The target was an FxLYD domain-containing protein from Streptomycetaceae.

Target sequence: MTAGAADSGGRIPVDVTATNHGSDTADFTVAVDFQDASGNLLDATVASVDQVGAGQSKTVTVHSNRSLSGTVSVQVASALRH

Starting nanobody binder, numbered sequentially along the chain: QVQLVETGGGLVQAGGSLRLSCAASGRTSIIEIMAWFRQAPGTEREFVALILDFGHALYADSVKGRFVISRDNDKNMAYLQMNSLKSEDTAIYYCGAAGLDKEGSLLDAEYYDYWGQGTQVTVSS

The two are predicted to dock like this:
């Protein structure tokens, strides 16, 4: 994943990539957590990465749903939905 | 539709523990996230913890390290183990549930479509 600079509304964009190591087309749910420098939770959202072919990767962009400022770190966790 | 019922609240001394349960019934297949929020008199409903159906859990800073959220998908249950309770934990605790097919912050009460009636937790000093 790659987090970008805050946009004009203070929302932080994150590029989320799901890689399908399986044999069938799959959908993925990705949780994206935004934390401050102290590890305090600032925001959380989800991204859907759908119809990822076997052996392929697909990237979507999501944004924080709150305006965030200062140093923000981003963590991701994903799960296969199919 | 989905029905949520909280149990396990009560009176406990500071430093003590309680375990809250949230039972979901009805169209439970649409539930992908369950969360606990709490509300003390004169405040807005505040995020406590959430858990996604694949086990990813997040906590408010004020409860991190003291509370543990878990779920049993087969029983459509979510649990909140509350340890090292403090007087500031006194509140009505609400179970919320939603699907993940929409946008919004998972930390906002507005994200959750279904709510229980709440269970009172009172921590005496």
């Amino acid at each position: 994943m790659t987090a970008g600079a805050a946009d004009s509304g203070g929302r932080i964009p994150v590029d989320v990539t799901a890689t399908n190591h399986g044999s069938d087309t799959a959908d993925f749910t990705v949780a994206v957590d935004f934390q401050d420098a102290s590890g305090n939770l600032l925001d959380a959202t989800v991204a859907s990465v759908d119809q990822v072919g076997a052996g392929q990767s697909k990237t979507v962009t999501v944004h924080s749903n709150r305006s965030l400022s200062g140093t923000v770190s981003v963590q991701v966790a994903s799960a296969l939905r199919h | 539709q989905v029905q949520l019922v909280e149990t396990g609240g009560g009176l406990v001394q500071a430093g003590g523990s309680l375990r809250l349960s949230c039972a979901a019934s009805g169209r439970t297949s649409i539930i992908e996230i369950m969360a606990w929020f709490r509300q003390a008199p004169g405040t807005e409903r505040e995020f406590v913890a959430l858990i996604l159906d694949f086990g990813h859990a997040l906590y408010a800073d004020s409860v991190k390290g003291r509370f543990v959220i878990s779920r049993d998908n087969d029983k459509n249950m979510a649990y909140l183990q509350m340890n090292s309770l403090k007087s500031e934990d006194t509140a009505i605790y609400y179970c919320g549930a939603a699907g993940l097919d929409k946008e919004g912050s998972l930390l906002d009460a507005e994200y959750y479509d279904y709510w229980g009636q709440g269970t009172q937790v009172t921590v005496s000093s």

All structures and changes in binding were computational predictions, not laboratory measurements.

## Trial 1: L58R and A98G

Introducing L58R and A98G into the starting design, the first template, left predicted affinity about the same. In CDR2, R58 preserved the leucine's contacts with target D33 and L41 and added a salt bridge to D33. Position 98 in CDR3 had no steady target contact before or after. Neither substitution was kept.

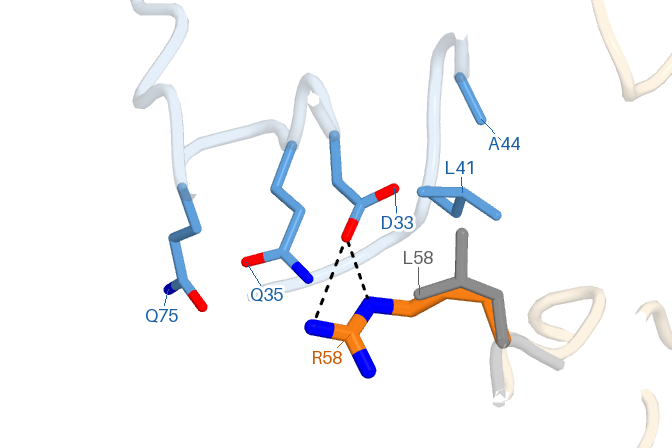
L58R near target D33 and L41, with the old side chain gray, the new one orange and target residues blue. These views use one predicted model apiece and draw its polar contacts as dashes; a bond that most other predictions lack is treated as absent in the text.

## Trial 2: L52Y and G104L

Together, L52Y and G104L were predicted to strengthen binding. In CDR2, L52 had only grazed target A31, whereas Y52 rested against it and hydrogen-bonded to the backbone of target T45. In CDR3, L104 retained the glycine's backbone hydrogen bond to target N65, while neighboring S105 gained packing and a hydrogen bond with target R66. Both substitutions entered the template.

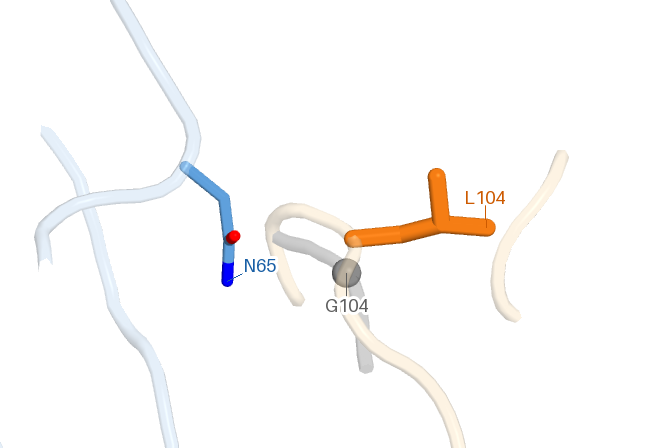
G104L beside target N65.

## Trial 3: L104G

The reversion L104G made little difference to predicted affinity, pointing to Y52 as the source of the preceding gain. The backbone bond to target N65 persisted. Binder Y52 lost its bond to target T45, and S105 its contacts with target R66, so those interactions alone did not explain that gain. The template retained L104.

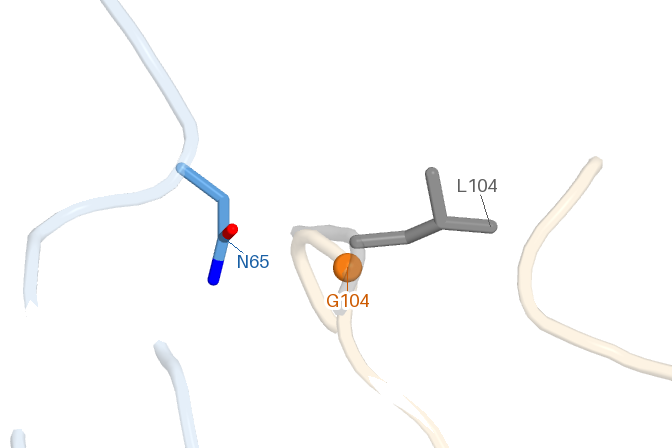
L104G beside target N65.

## Trial 4: D108S

D108S was predicted to leave binding essentially unchanged and was not adopted. The CDR3 aspartate had formed a salt bridge with target R66, which serine scarcely reached. That charge pair therefore appeared dispensable.

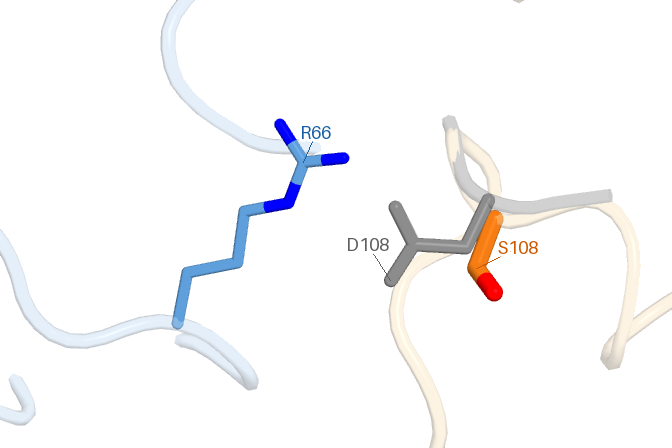
D108S beside target R66.

## Trial 5: Y52R

Predicted affinity was lower with Y52R. Arginine preserved the contacts with target A31 and T45 and added a salt bridge to target D33, but binder H56 lost its hydrogen bond to that aspartate. A flexible, charged side chain may have suited the surface around target A31 less well than an aromatic ring. Y52 was retained.

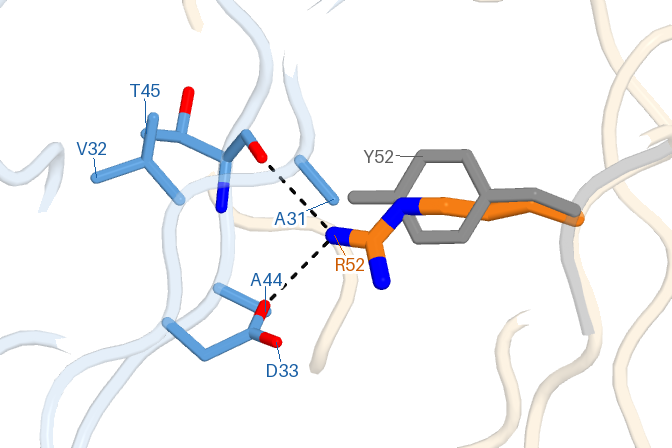
Y52R with target A31, D33 and T45.

## Trial 6: S105Y

S105Y was predicted to impair binding severely and was discarded. The CDR3 serine had hydrogen-bonded to target D43 and R66, whereas tyrosine only brushed target N65 and R66. Binder L106 lost its backbone bond to target A44, L107 its packing there, and Y52 its bond to target T45. The ring was probably too bulky for this polar site and displaced the loop.

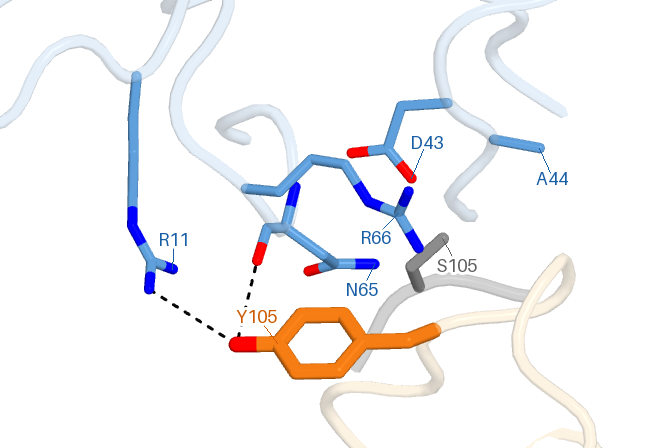
S105Y with target D43, A44, N65 and R66.

## Trial 7: L104A

With L104A, predicted affinity stayed level, and the template was unchanged. Alanine made the same backbone hydrogen bond to target N65, an interaction that needs no large side chain.

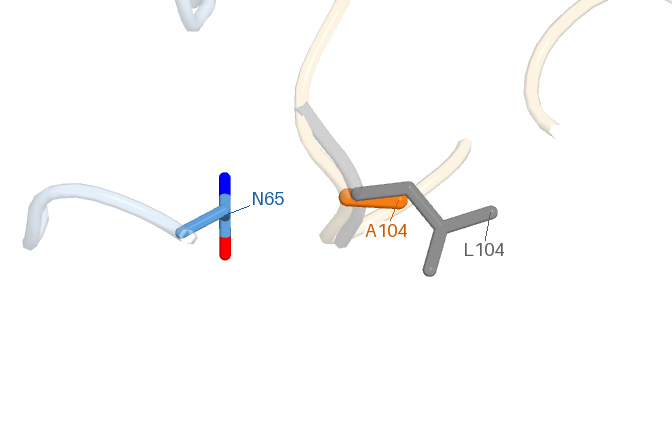
L104A beside target N65.

## Trial 8: L58P and L107F

The design carrying L58P and L107F was much less likely to bind, by the model. P58 still touched target L41 but lost target D33. In CDR3, F107 kept the leucine's contacts with target L41, D43, A44 and R66 and added L42. Proline may have distorted the CDR2 backbone, or phenylalanine may have crowded its site, but their effects were not separated. Both leucines stayed.

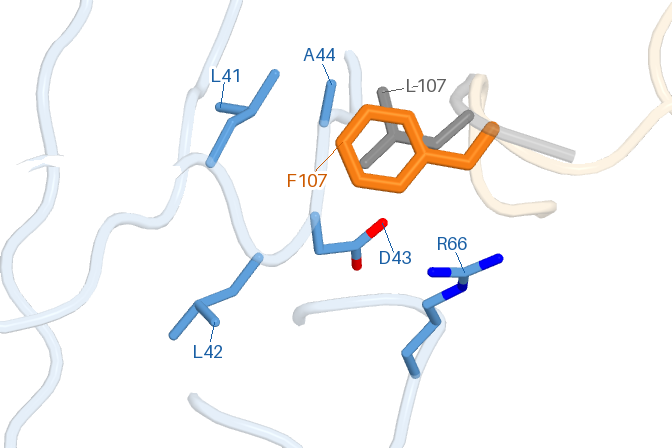
L107F with target L41, L42, D43, A44 and R66.

## Trial 9: L104I

L104I had no appreciable effect on predicted binding and was not kept. The backbone bond to target N65 survived, suggesting that branching close to the main chain was tolerated here.

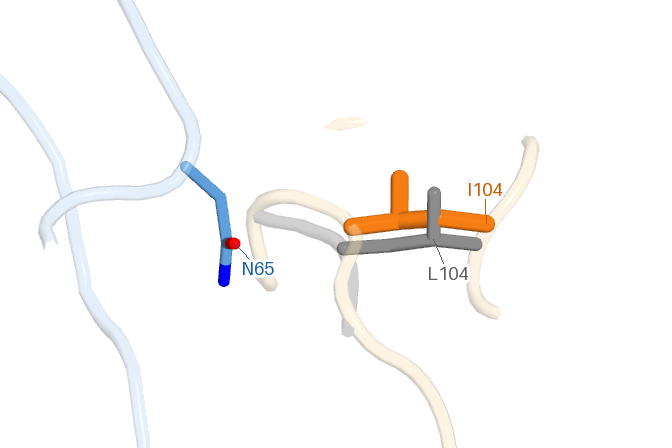
L104I beside target N65.

## Trial 10: L104M

The L104M variant was about as likely to bind as the template, by the model. Methionine, like every residue tried here, held target N65 through its backbone, which probably explained the position's tolerance. L104 remained.

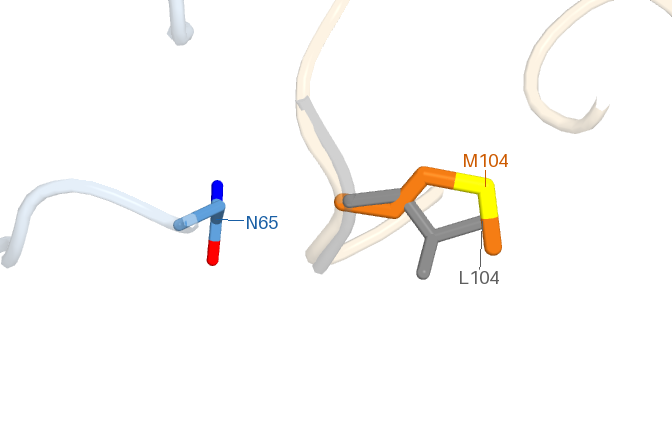
L104M beside target N65.

## Trial 11: L106I

L106I was predicted to weaken binding and was dropped. The CDR3 leucine had lain against target strand residues A44 and T45, with a backbone-to-backbone hydrogen bond to A44. Isoleucine kept only the packing against A44. Binder Y52, F54 and L107 also lost interactions with target T45, T29 and A44, respectively. Branching near the main chain may have disturbed the pairing with the strand.

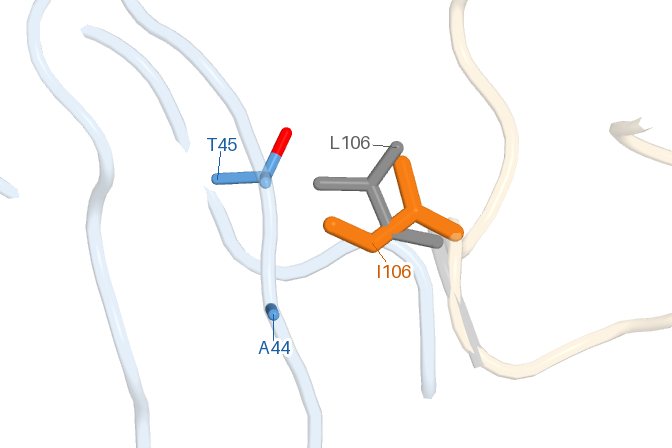
L106I with target A44 and T45.

## Trial 12: S105D

Predicted affinity was far lower with S105D. Aspartate formed a salt bridge with target R66, while binder D108 lost its own, and L104 gained a backbone bond to target T45. However, the serine's hydrogen bond to target D43 gave way to a close approach of negative charges, and that repulsion probably outweighed the gains. S105 was retained.

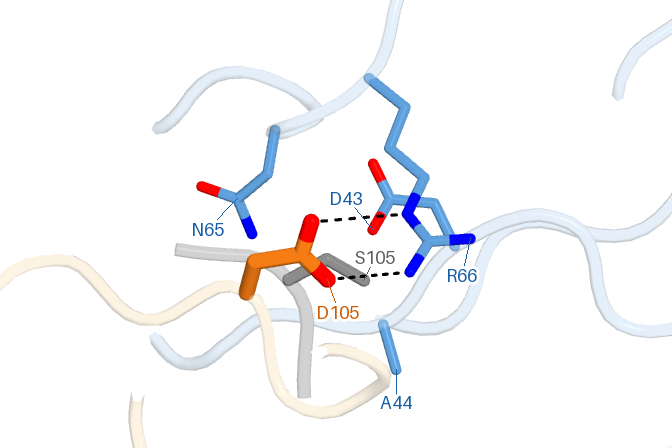
S105D with target D43, N65 and R66.

## Trial 13: L100Y

L100Y was predicted to improve binding. The CDR3 leucine had contacted only target V46, whereas tyrosine reached both T29 and V46. Binder Y52 also gained contact with target V46. The broader ring plausibly covered these strand residues more fully, and Y100 joined the template.

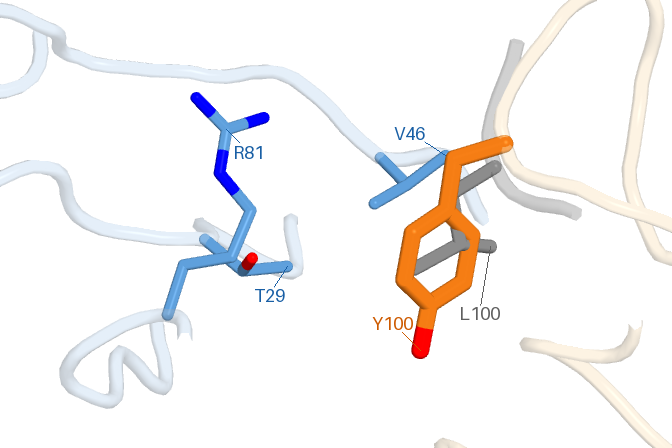
L100Y with target T29, V46 and R81.

## Trial 14: F54Y and Y100M

Combining F54Y with Y100M was predicted to weaken binding greatly, and neither was kept. In CDR2, F54 had lain against target T29, A77 and A79. Y54 instead contacted target S78 and L80, hydrogen-bonding to S78. M100 still reached target T29 and V46, but binder Y52 lost its interactions with target T45 and V46, and framework F47 lost target L41. The added hydroxyl may have shifted CDR2, although removing the ring at position 100 could also have contributed.

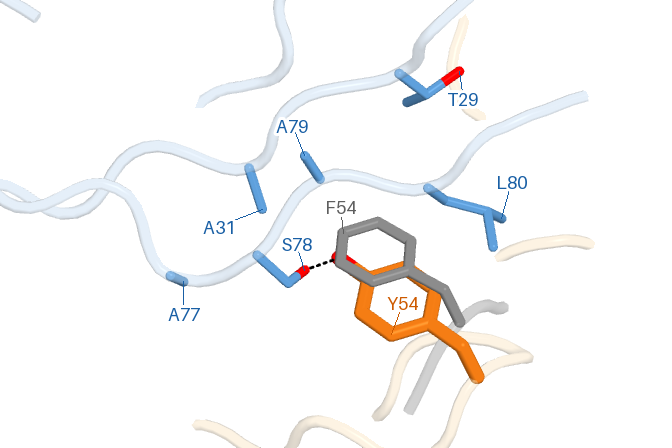
F54Y with target T29, A77, S78, A79 and L80.

## Trial 15: F54I

Predicted affinity was higher with F54I, which was carried into the template. Isoleucine kept contact with target T29 and A79 and exchanged A77 for S78. Binder D53 gained packing and a hydrogen bond with target T29, while H56 lost its bond to target D33 and settled against target A31. The smaller hydrophobic side chain may have let CDR2 sit closer to the strands.

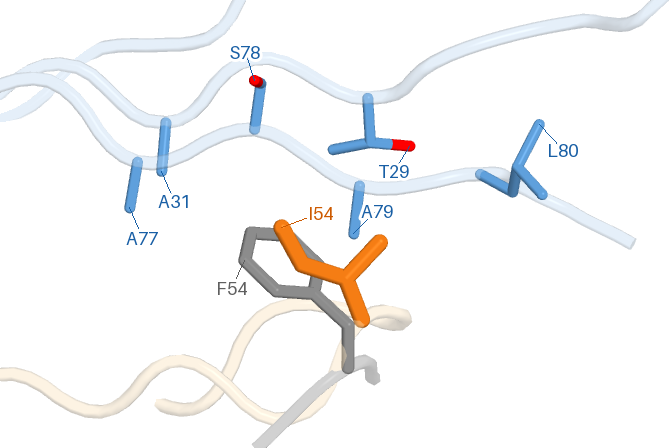
F54I with target T29, A77, S78 and A79.

## Trial 16: Y100K and S105T

Y100K with S105T made the design less likely to bind, by the model, and the template stood. K100 left target T29 and V46 for S48, forming a salt bridge with target D50 but approaching the positive charge of target R81. T105 preserved the serine's contacts with target D43 and R66. Lysine thus seemed the likelier cause, although neither substitution was tested alone.

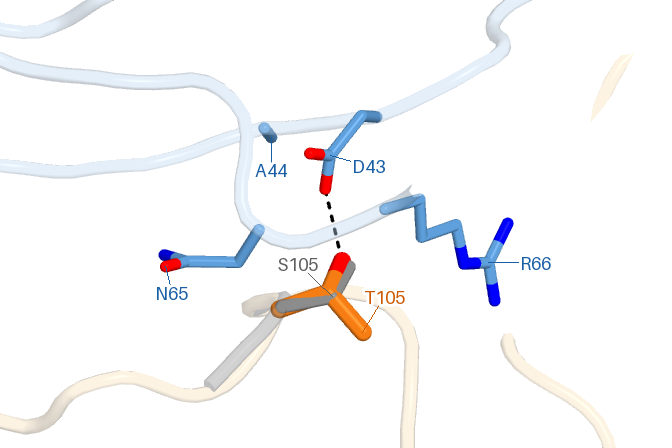
S105T with target D43 and R66.

## Trial 17: I33L and Y52L

The pair I33L and Y52L was predicted to impair binding sharply and was discarded. Binder position 33, in CDR1, had no steady target contact with either side chain. L52 still touched target A31 and V46 but lacked the bond to T45, and binder D53 and F47 lost target T29 and L41, respectively. This fitted a preference for tyrosine at position 52, though an indirect effect of I33L remained possible.

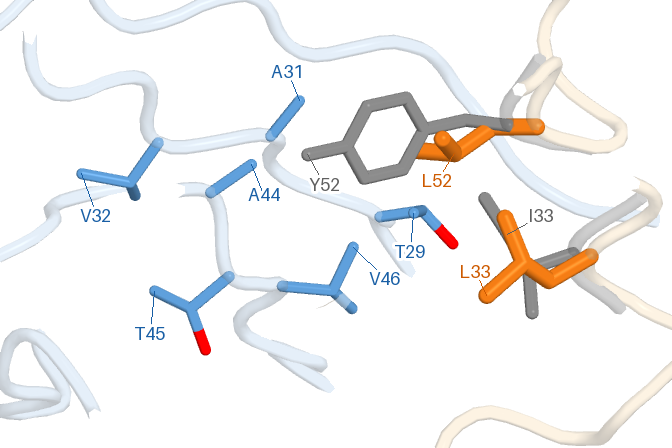
Y52L and I33L with target A31, T45 and V46.

## Trial 18: L50Q and L107I

With L50Q and L107I, predicted affinity was much lower, and neither was adopted. In the template, CDR2 residue L50 had lightly touched target A44, and L107 had nestled among target L41, D43, A44 and R66. The variant could not be placed reliably on the target, so contacts could not explain the loss or assign it to either substitution.

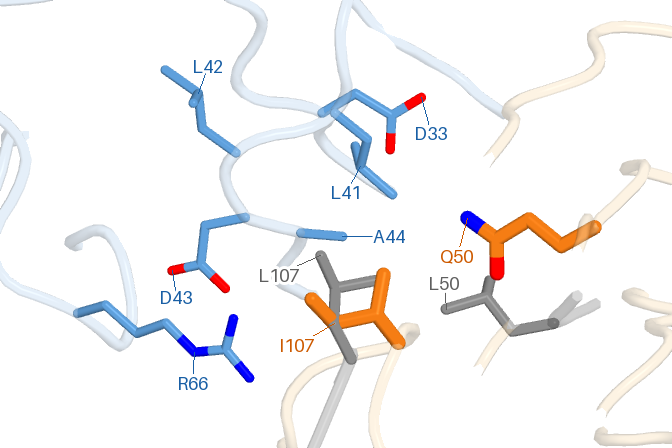
L107I and L50Q with target L41, D43, A44 and R66.

## Trial 19: Y100D

Y100D was predicted to weaken binding. Aspartate lost the tyrosine's contacts with target T29 and V46 and made no steady replacements, probably being too short and polar for that patch. Binder E32 gained a hydrogen bond to target S48, and I33 a contact with target V46, apparently without compensating. Y100 was retained.

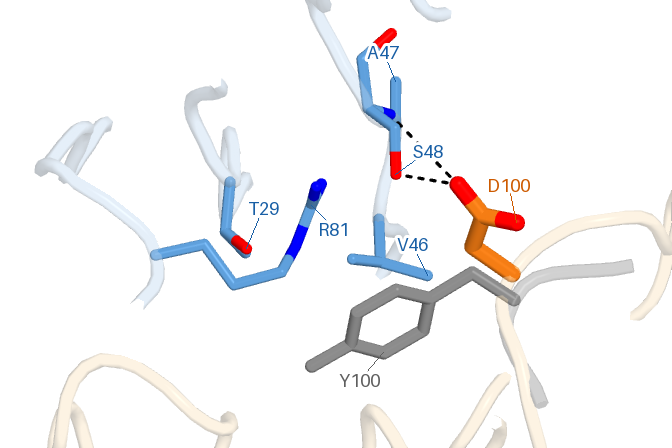
Y100D with target T29, V46 and S48.

## Final design and target preferences

The best design was that of trial 15, carrying L52Y, F54I, L100Y and G104L. Its predicted affinity was far higher than that of the starting design, and its interface was modelled with confidence.

Final sequence: QVQLVETGGGLVQAGGSLRLSCAASGRTSIIEIMAWFRQAPGTEREFVALIYDIGHALYADSVKGRFVISRDNDKNMAYLQMNSLKSEDTAIYYCGAAGYDKELSLLDAEYYDYWGQGTQVTVSS

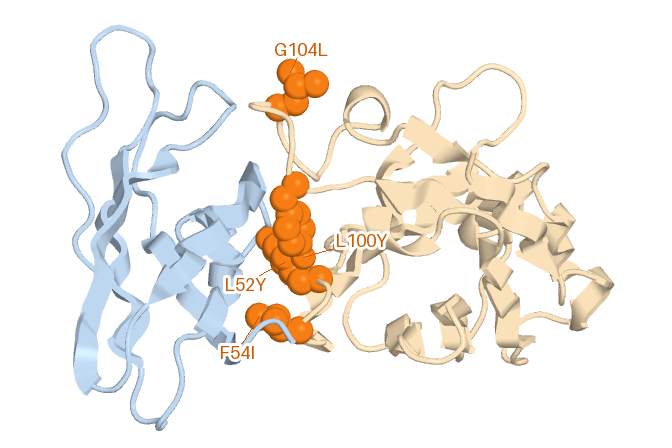
The final complex, with the target pale blue, the binder pale orange and side chains that differ from the start as orange spheres.

The predictions favored a binder that covered the target's strands with well-fitted aromatic and aliphatic side chains: tyrosine at 52 against target A31, T45 and V46, isoleucine at 54 against T29, S78 and A79, and tyrosine at 100 across T29 and V46. They also favored a small, neutral hydrogen-bonding residue at binder position 105 beside target D43, and leucine at 106, paired with the backbone of target A44. Keeping the binder's leucines at 50, 58 and 107 was supported only by paired substitutions. Position 104 accepted varied side chains, and 108 did not need its charge.

The predictions disfavored a bulky ring or negative charge at binder position 105, isoleucine at 106, and the charged residues tried at 52 and 100. No variant that gained a salt bridge in these trials had higher predicted affinity than its template.